Engineer: The target is the Mth938-like domain-containing protein from Spirochaetota.

Target sequence: MAKIDDISFAKLVSGGKVCRTTCLVFRDKIDSRWWRKTGTVYSPDDFKEVISTNPETVILGIGLLNKLTVAPETLTLFEREGIKCEVMDSQPAVDRFNALYDSGKSVVGAFHLM

Starting minibinder: SEEDEEEIEEFVREMEKEMEEVVEDEDDVEEFIAKILKKAIKRFKNIDVMFEALERAIMALDLHIERKKRKRQ

Analyst: All structures and binding effects here are computed predictions, not laboratory measurements.

Engineer: What is the net effect on binding of the binder change D62->Y?

Analyst: A large predicted loss. D62, on helix 3, forms a salt bridge with target R33, and with tyrosine there the binder cannot be placed reliably. Lost charge or the bulky ring may be responsible.

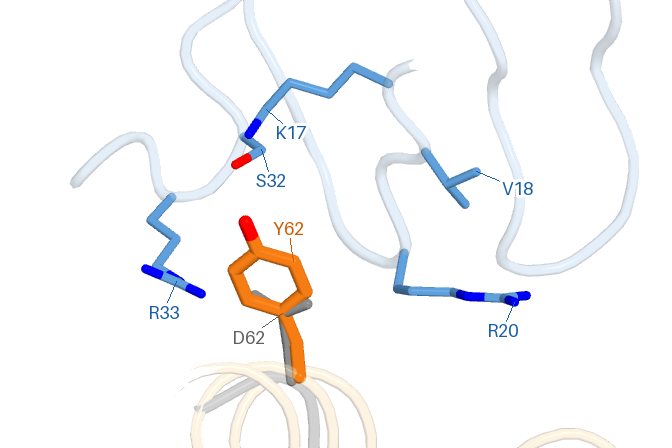
D62->Y overlaid on the earlier pose, with the old side chain gray, the new one orange, and target residues including R20, S32 and R33 blue. Dashes in these pictures mark polar contacts in a single prediction; the description keeps to bonds found in a majority of the models.

Engineer: True or false: compared with the starting design, E26->W/E66->Q alters binding very little.

Analyst: False; predicted binding deteriorates sharply. Binder E26, on helix 2, pairs with target R20, and binder E66, on helix 3, with target R33. Removing both charges leaves the pose uncertain, and neither change can be blamed alone.

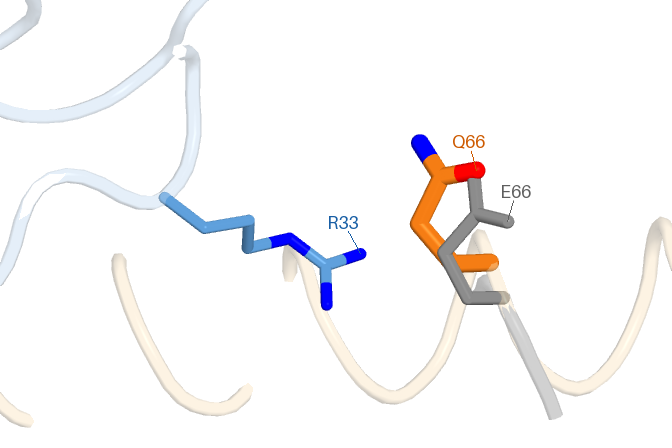
E66->Q beside target R33.

Engineer: True or false: F51->L strengthens binding.

Analyst: False; modelled binding gets weaker. On helix 3, F51 rests against target F9, L65, N66 and M114, whereas leucine reaches only F9 and L65, suggesting it is too small for this patch. Binder D48, E55 and L63 also lose their respective links to target N66, R36 and R33.

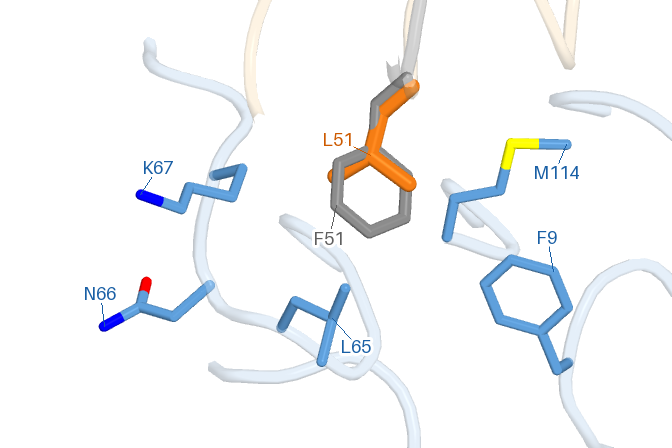
F51->L among target F9, L65, N66 and M114.

Engineer: Does D62->H make this a weaker binder?

Analyst: It is predicted to be stronger, in fact, and becomes the incumbent. The salt bridge to target R33 gives way to contact with target R20 and S32, including a hydrogen bond to S32. A compact polar ring may fit where tyrosine does not. Binder E66 also gains a hydrogen bond to S32 and binder M59 meets R33, although some contacts go, including binder F51 with target F9.

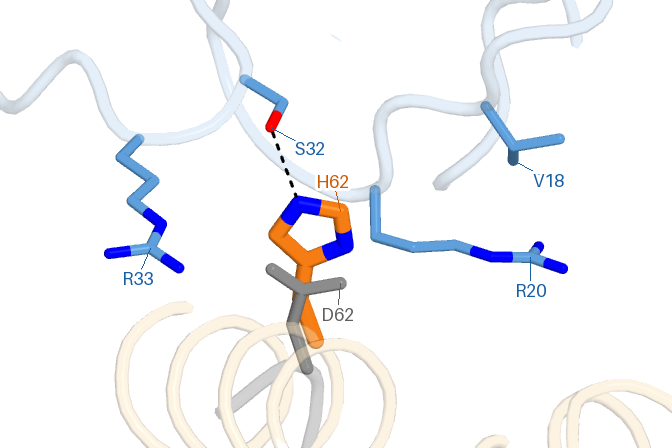
D62->H near target R20, S32 and R33.

Engineer: True or false: H62->V would outperform this incumbent.

Analyst: False; it is expected to underperform badly, with no dependable placement. Valine's side chain cannot hydrogen-bond to target S32 and is probably too short to replace the ring against target R20.

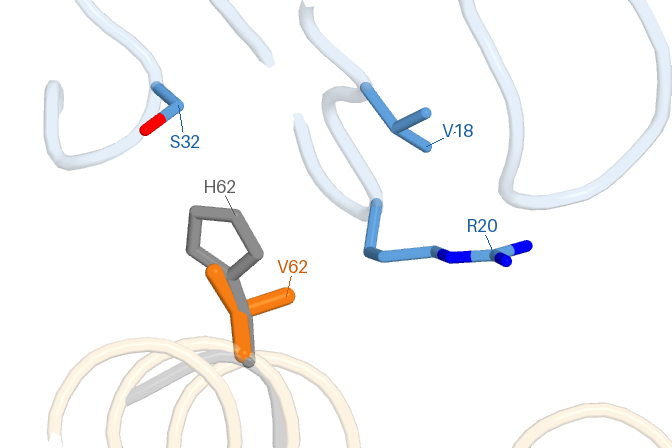
H62->V overlaid on the earlier pose, near target V18, R20 and S32.

Engineer: Is complex formation favoured or disfavoured by E18->L/F51->Y?

Analyst: Strongly disfavoured in the prediction. Binder position 18, on helix 1, has no lasting target contact either way. Tyrosine at 51 keeps target N66 but trades M114 for F9, while binder H62 and E66 lose contacts around target S32. The added hydroxyl may shift the helix, but an effect of L18 cannot be excluded.

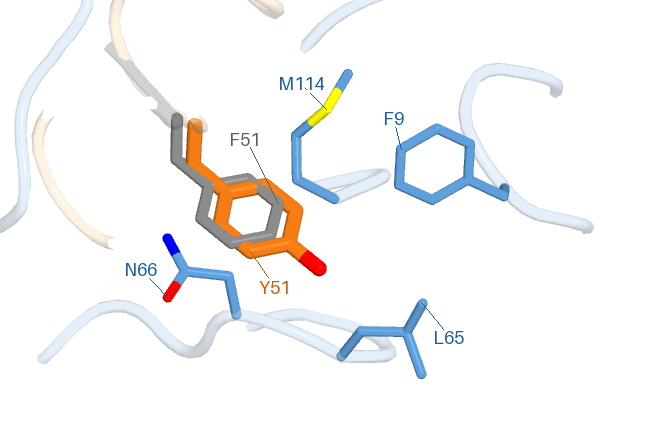
F51->Y among target F9, L65, N66 and M114.

Engineer: What is the net effect of E55->D?

Analyst: A large loss in predicted binding. E55, on helix 3, lies against target T21, W35 and M114, hydrogen-bonds to T22 and forms a salt bridge with R36. Aspartate keeps the charge but yields no reliable pose, so glutamate's extra reach appears to matter.

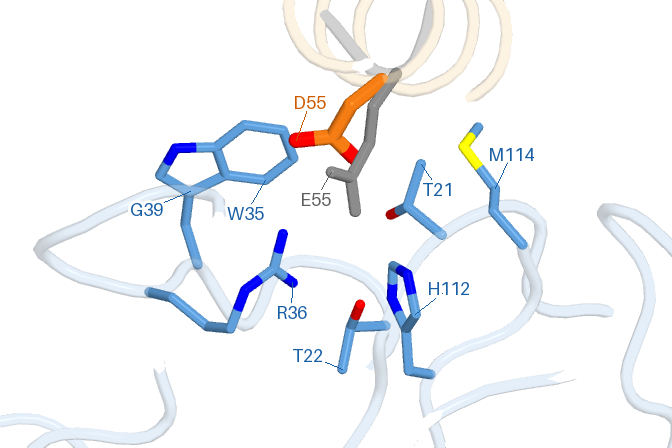
E55->D overlaid on the earlier pose, near target T21, T22, W35 and R36.

Engineer: True or false: V29->A/I58->L makes little difference to binding.

Analyst: False; computed binding improves, and both changes join H62 in the incumbent. On helix 2, alanine gives up valine's contact with target R20. On helix 3, position 58 moves from target R20, T21 and M114 to A10. Meanwhile, binder E26 gains contact with target V18, and binder E30 a salt bridge to target K11. Helix 2 may settle more favourably, though neither change can be credited separately.

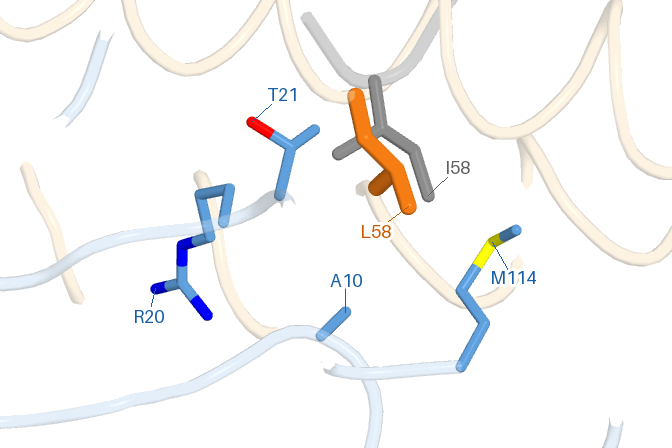
I58->L among target A10, R20, T21 and M114.

Engineer: True or false: E30->D strengthens binding.

Analyst: False; predicted binding is essentially unchanged, so the incumbent keeps E30. The shorter acid on helix 2 still pairs with target K11 and R20, whose flexible side chains may accommodate it. A new backbone hydrogen bond between binder E26 and R20, and contact between binder L58 and target M114, bring no clear benefit.

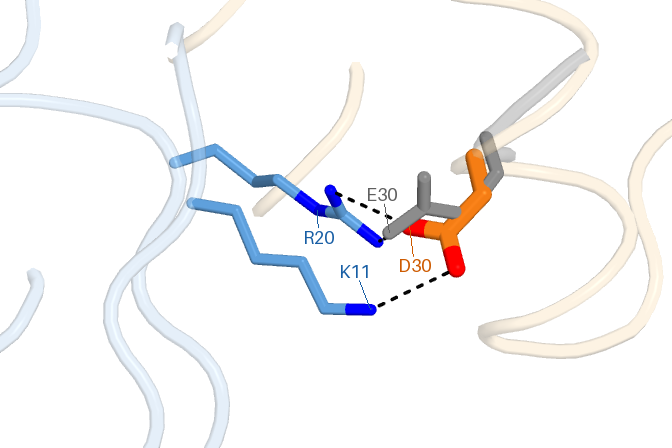
E30->D beside target K11 and R20.

Engineer: Can you tell me whether E26->Q makes a weaker binder?

Analyst: Yes, much weaker by prediction. E26 touches target V18 and forms a salt bridge with target R20. Glutamine is similar in size but neutral, and the pose becomes uncertain, which points to a need for the charge.

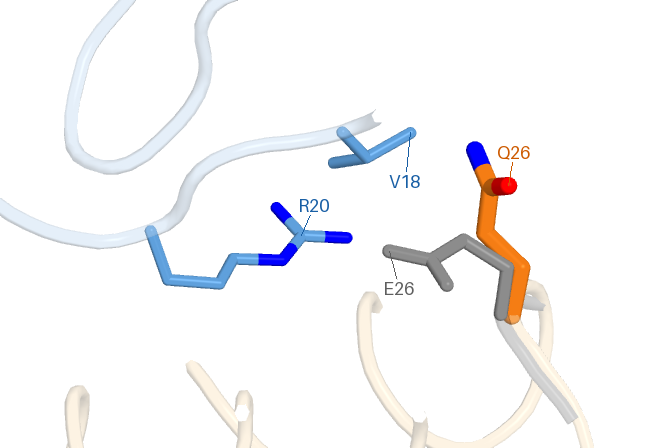
E26->Q overlaid on the earlier pose, near target V18 and R20.

Engineer: True or false: L63->I would outperform the incumbent.

Analyst: False; it is predicted to underperform. Both side chains touch target R33 from helix 3, so the contacts do not explain the drop. Isoleucine's lower preference for helices is one possibility.

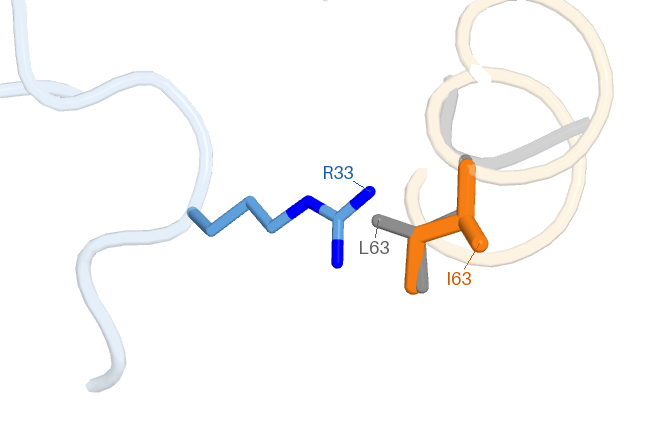
L63->I beside target R33.

Engineer: Does E26->K favour or disfavour the complex?

Analyst: It strongly disfavours it in the model, and no trustworthy pose emerges. Lysine puts a positive charge where glutamate pairs with target R20, plausibly turning attraction into repulsion.

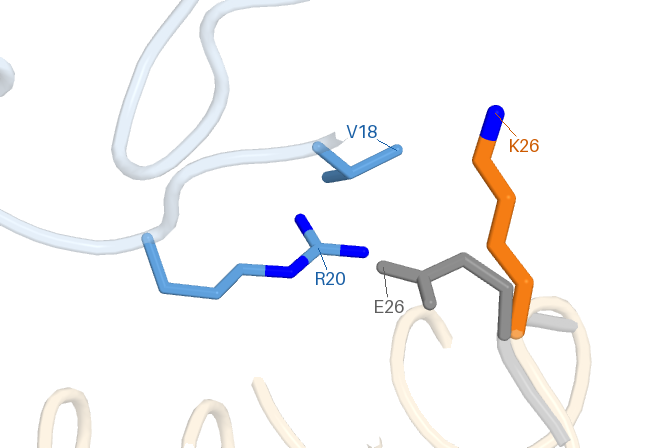
E26->K overlaid on the earlier pose, near target V18 and R20.

Engineer: What is the net effect of E26->Q/K69->R?

Analyst: A large computed loss of binding, with the placement unresolved. Binder K69, on helix 3, has no persistent target contact. E26->Q alone is similarly damaging, so losing the salt bridge to target R20 could suffice; arginine at 69 does not rescue it.

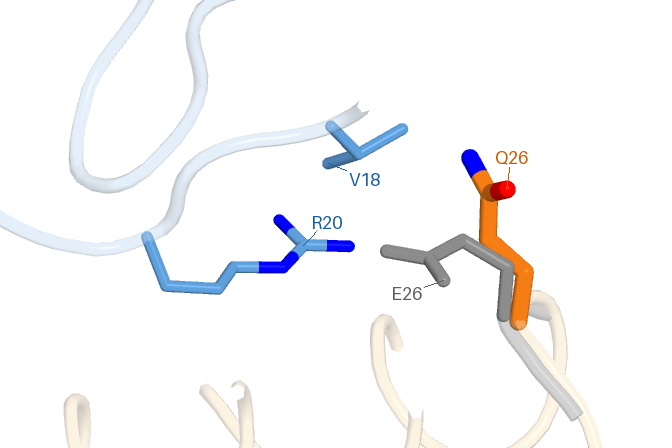
E26->Q overlaid on the earlier pose, beside target V18 and R20.

Engineer: True or false: I33->V/E55->M leaves binding much as it is.

Analyst: False; predicted binding deteriorates greatly, without a dependable pose. Valine shortens a helix 2 side chain that leans on target R20, while methionine cannot reproduce glutamate's polar links to target T22 and R36. Either change could contribute.

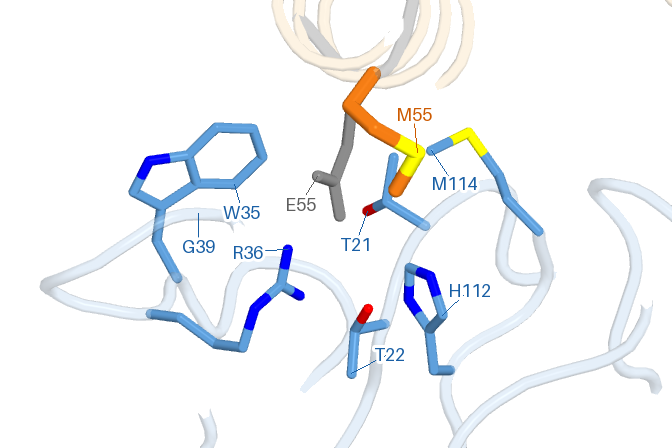
E55->M overlaid on the earlier pose, near target T22, W35, R36 and M114.

Engineer: True or false: E30->D/L63->I strengthens binding.

Analyst: False; modelled binding gets weaker. D30 keeps the salt bridges to target K11 and R20, and I63 still meets target R33, but binder E55 loses contact with target T21. The single-change variants suggest L63->I is the likelier cause.

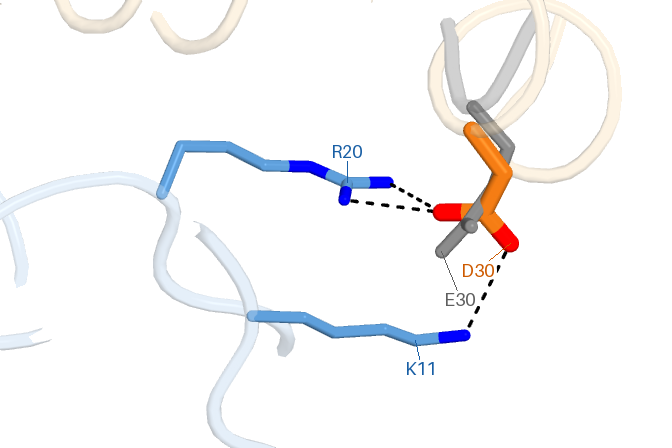
E30->D near target K11 and R20.

Engineer: Would E55->I make this a weaker binder?

Analyst: Yes, a far weaker one is predicted, with no settled placement. Isoleucine might suit the nonpolar surfaces of target W35 and M114, but it offers neither a hydrogen bond to target T22 nor a countercharge for R36.

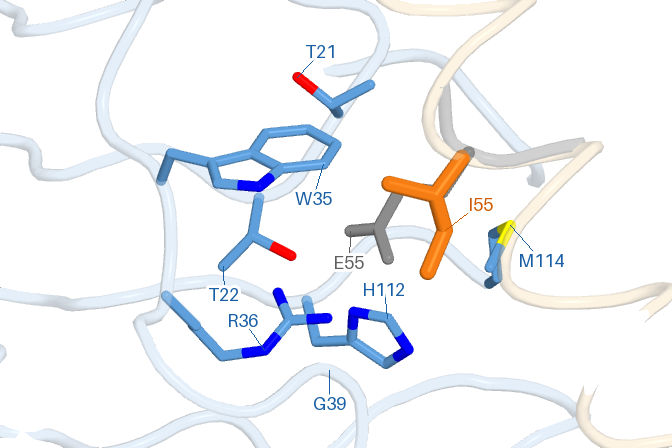
E55->I overlaid on the earlier pose, near target T22, W35, R36 and M114.

Engineer: True or false: E30->K would outperform the incumbent.

Analyst: False; it is expected to fall far short, and its pose is uncertain. E30 pairs with target K11 and R20, both of which would probably repel lysine. Since aspartate is tolerated, charge seems to matter more than length here.

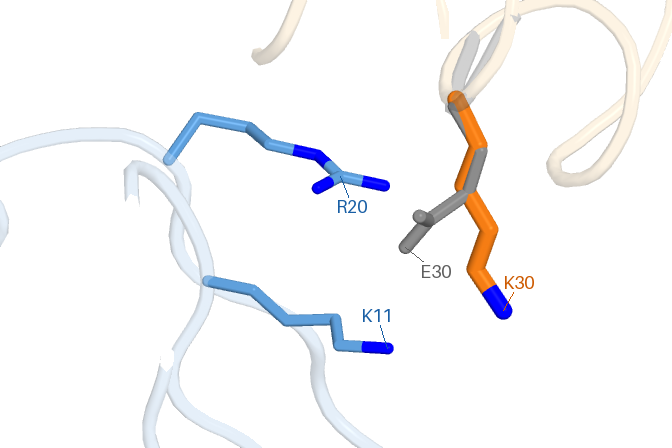
E30->K overlaid on the earlier pose, near target K11 and R20.

Engineer: Is complex formation favoured or disfavoured by E55->L?

Analyst: Heavily disfavoured, according to the prediction, with no reliable arrangement. Leucine suits helices well, so the missing polar links to target T22 and R36 are a likelier explanation than a disturbed helix.

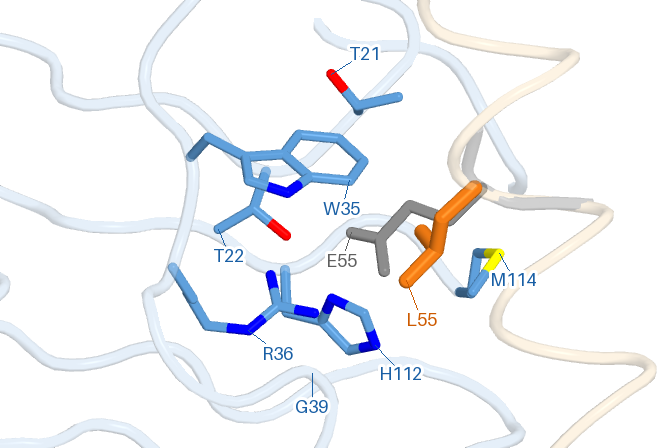
E55->L overlaid on the earlier pose, near target T22, W35, R36 and M114.

Engineer: Which design is best overall?

Analyst: The one carrying V29->A/I58->L/D62->H. It is predicted to bind far better than the start, and its interface is modelled with confidence.

Its sequence: SEEDEEEIEEFVREMEKEMEEVVEDEDDAEEFIAKILKKAIKRFKNIDVMFEALERALMALHLHIERKKRKRQ

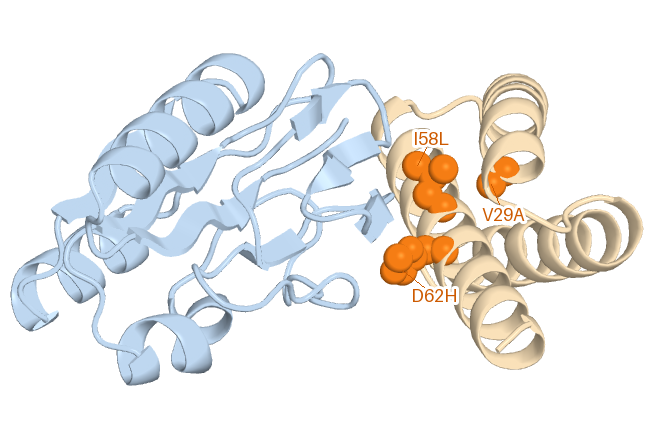
The final complex, with the target pale blue, the binder pale orange and side chains that differ from the start as orange spheres.

Engineer: What does this target want from a binder?

Analyst: The predictions favour acids facing its basic residues. Binder E26 pairs with target R20, and either acid at binder position 30 serves target K11 and R20. Position 55 appears to need both the charge and the length of glutamate to engage target T22 and R36.

Along helix 3, they favour phenylalanine at 51 against target N66 and M114, histidine at 62 against target R20 and S32, and leucine at 63 against target R33. Binder A29 and L58 are supported only as a pair. Binder I33 and E66 contact target R20 and R33 respectively, and binder L54 and M59 add nonpolar contacts, but their individual importance is untested.

The predictions argue against neutralising binder position 26, putting a positive charge at 26 or 30, and making 55 shorter or hydrophobic. They also disfavour leucine at 51, tyrosine or valine at 62, and isoleucine at 63.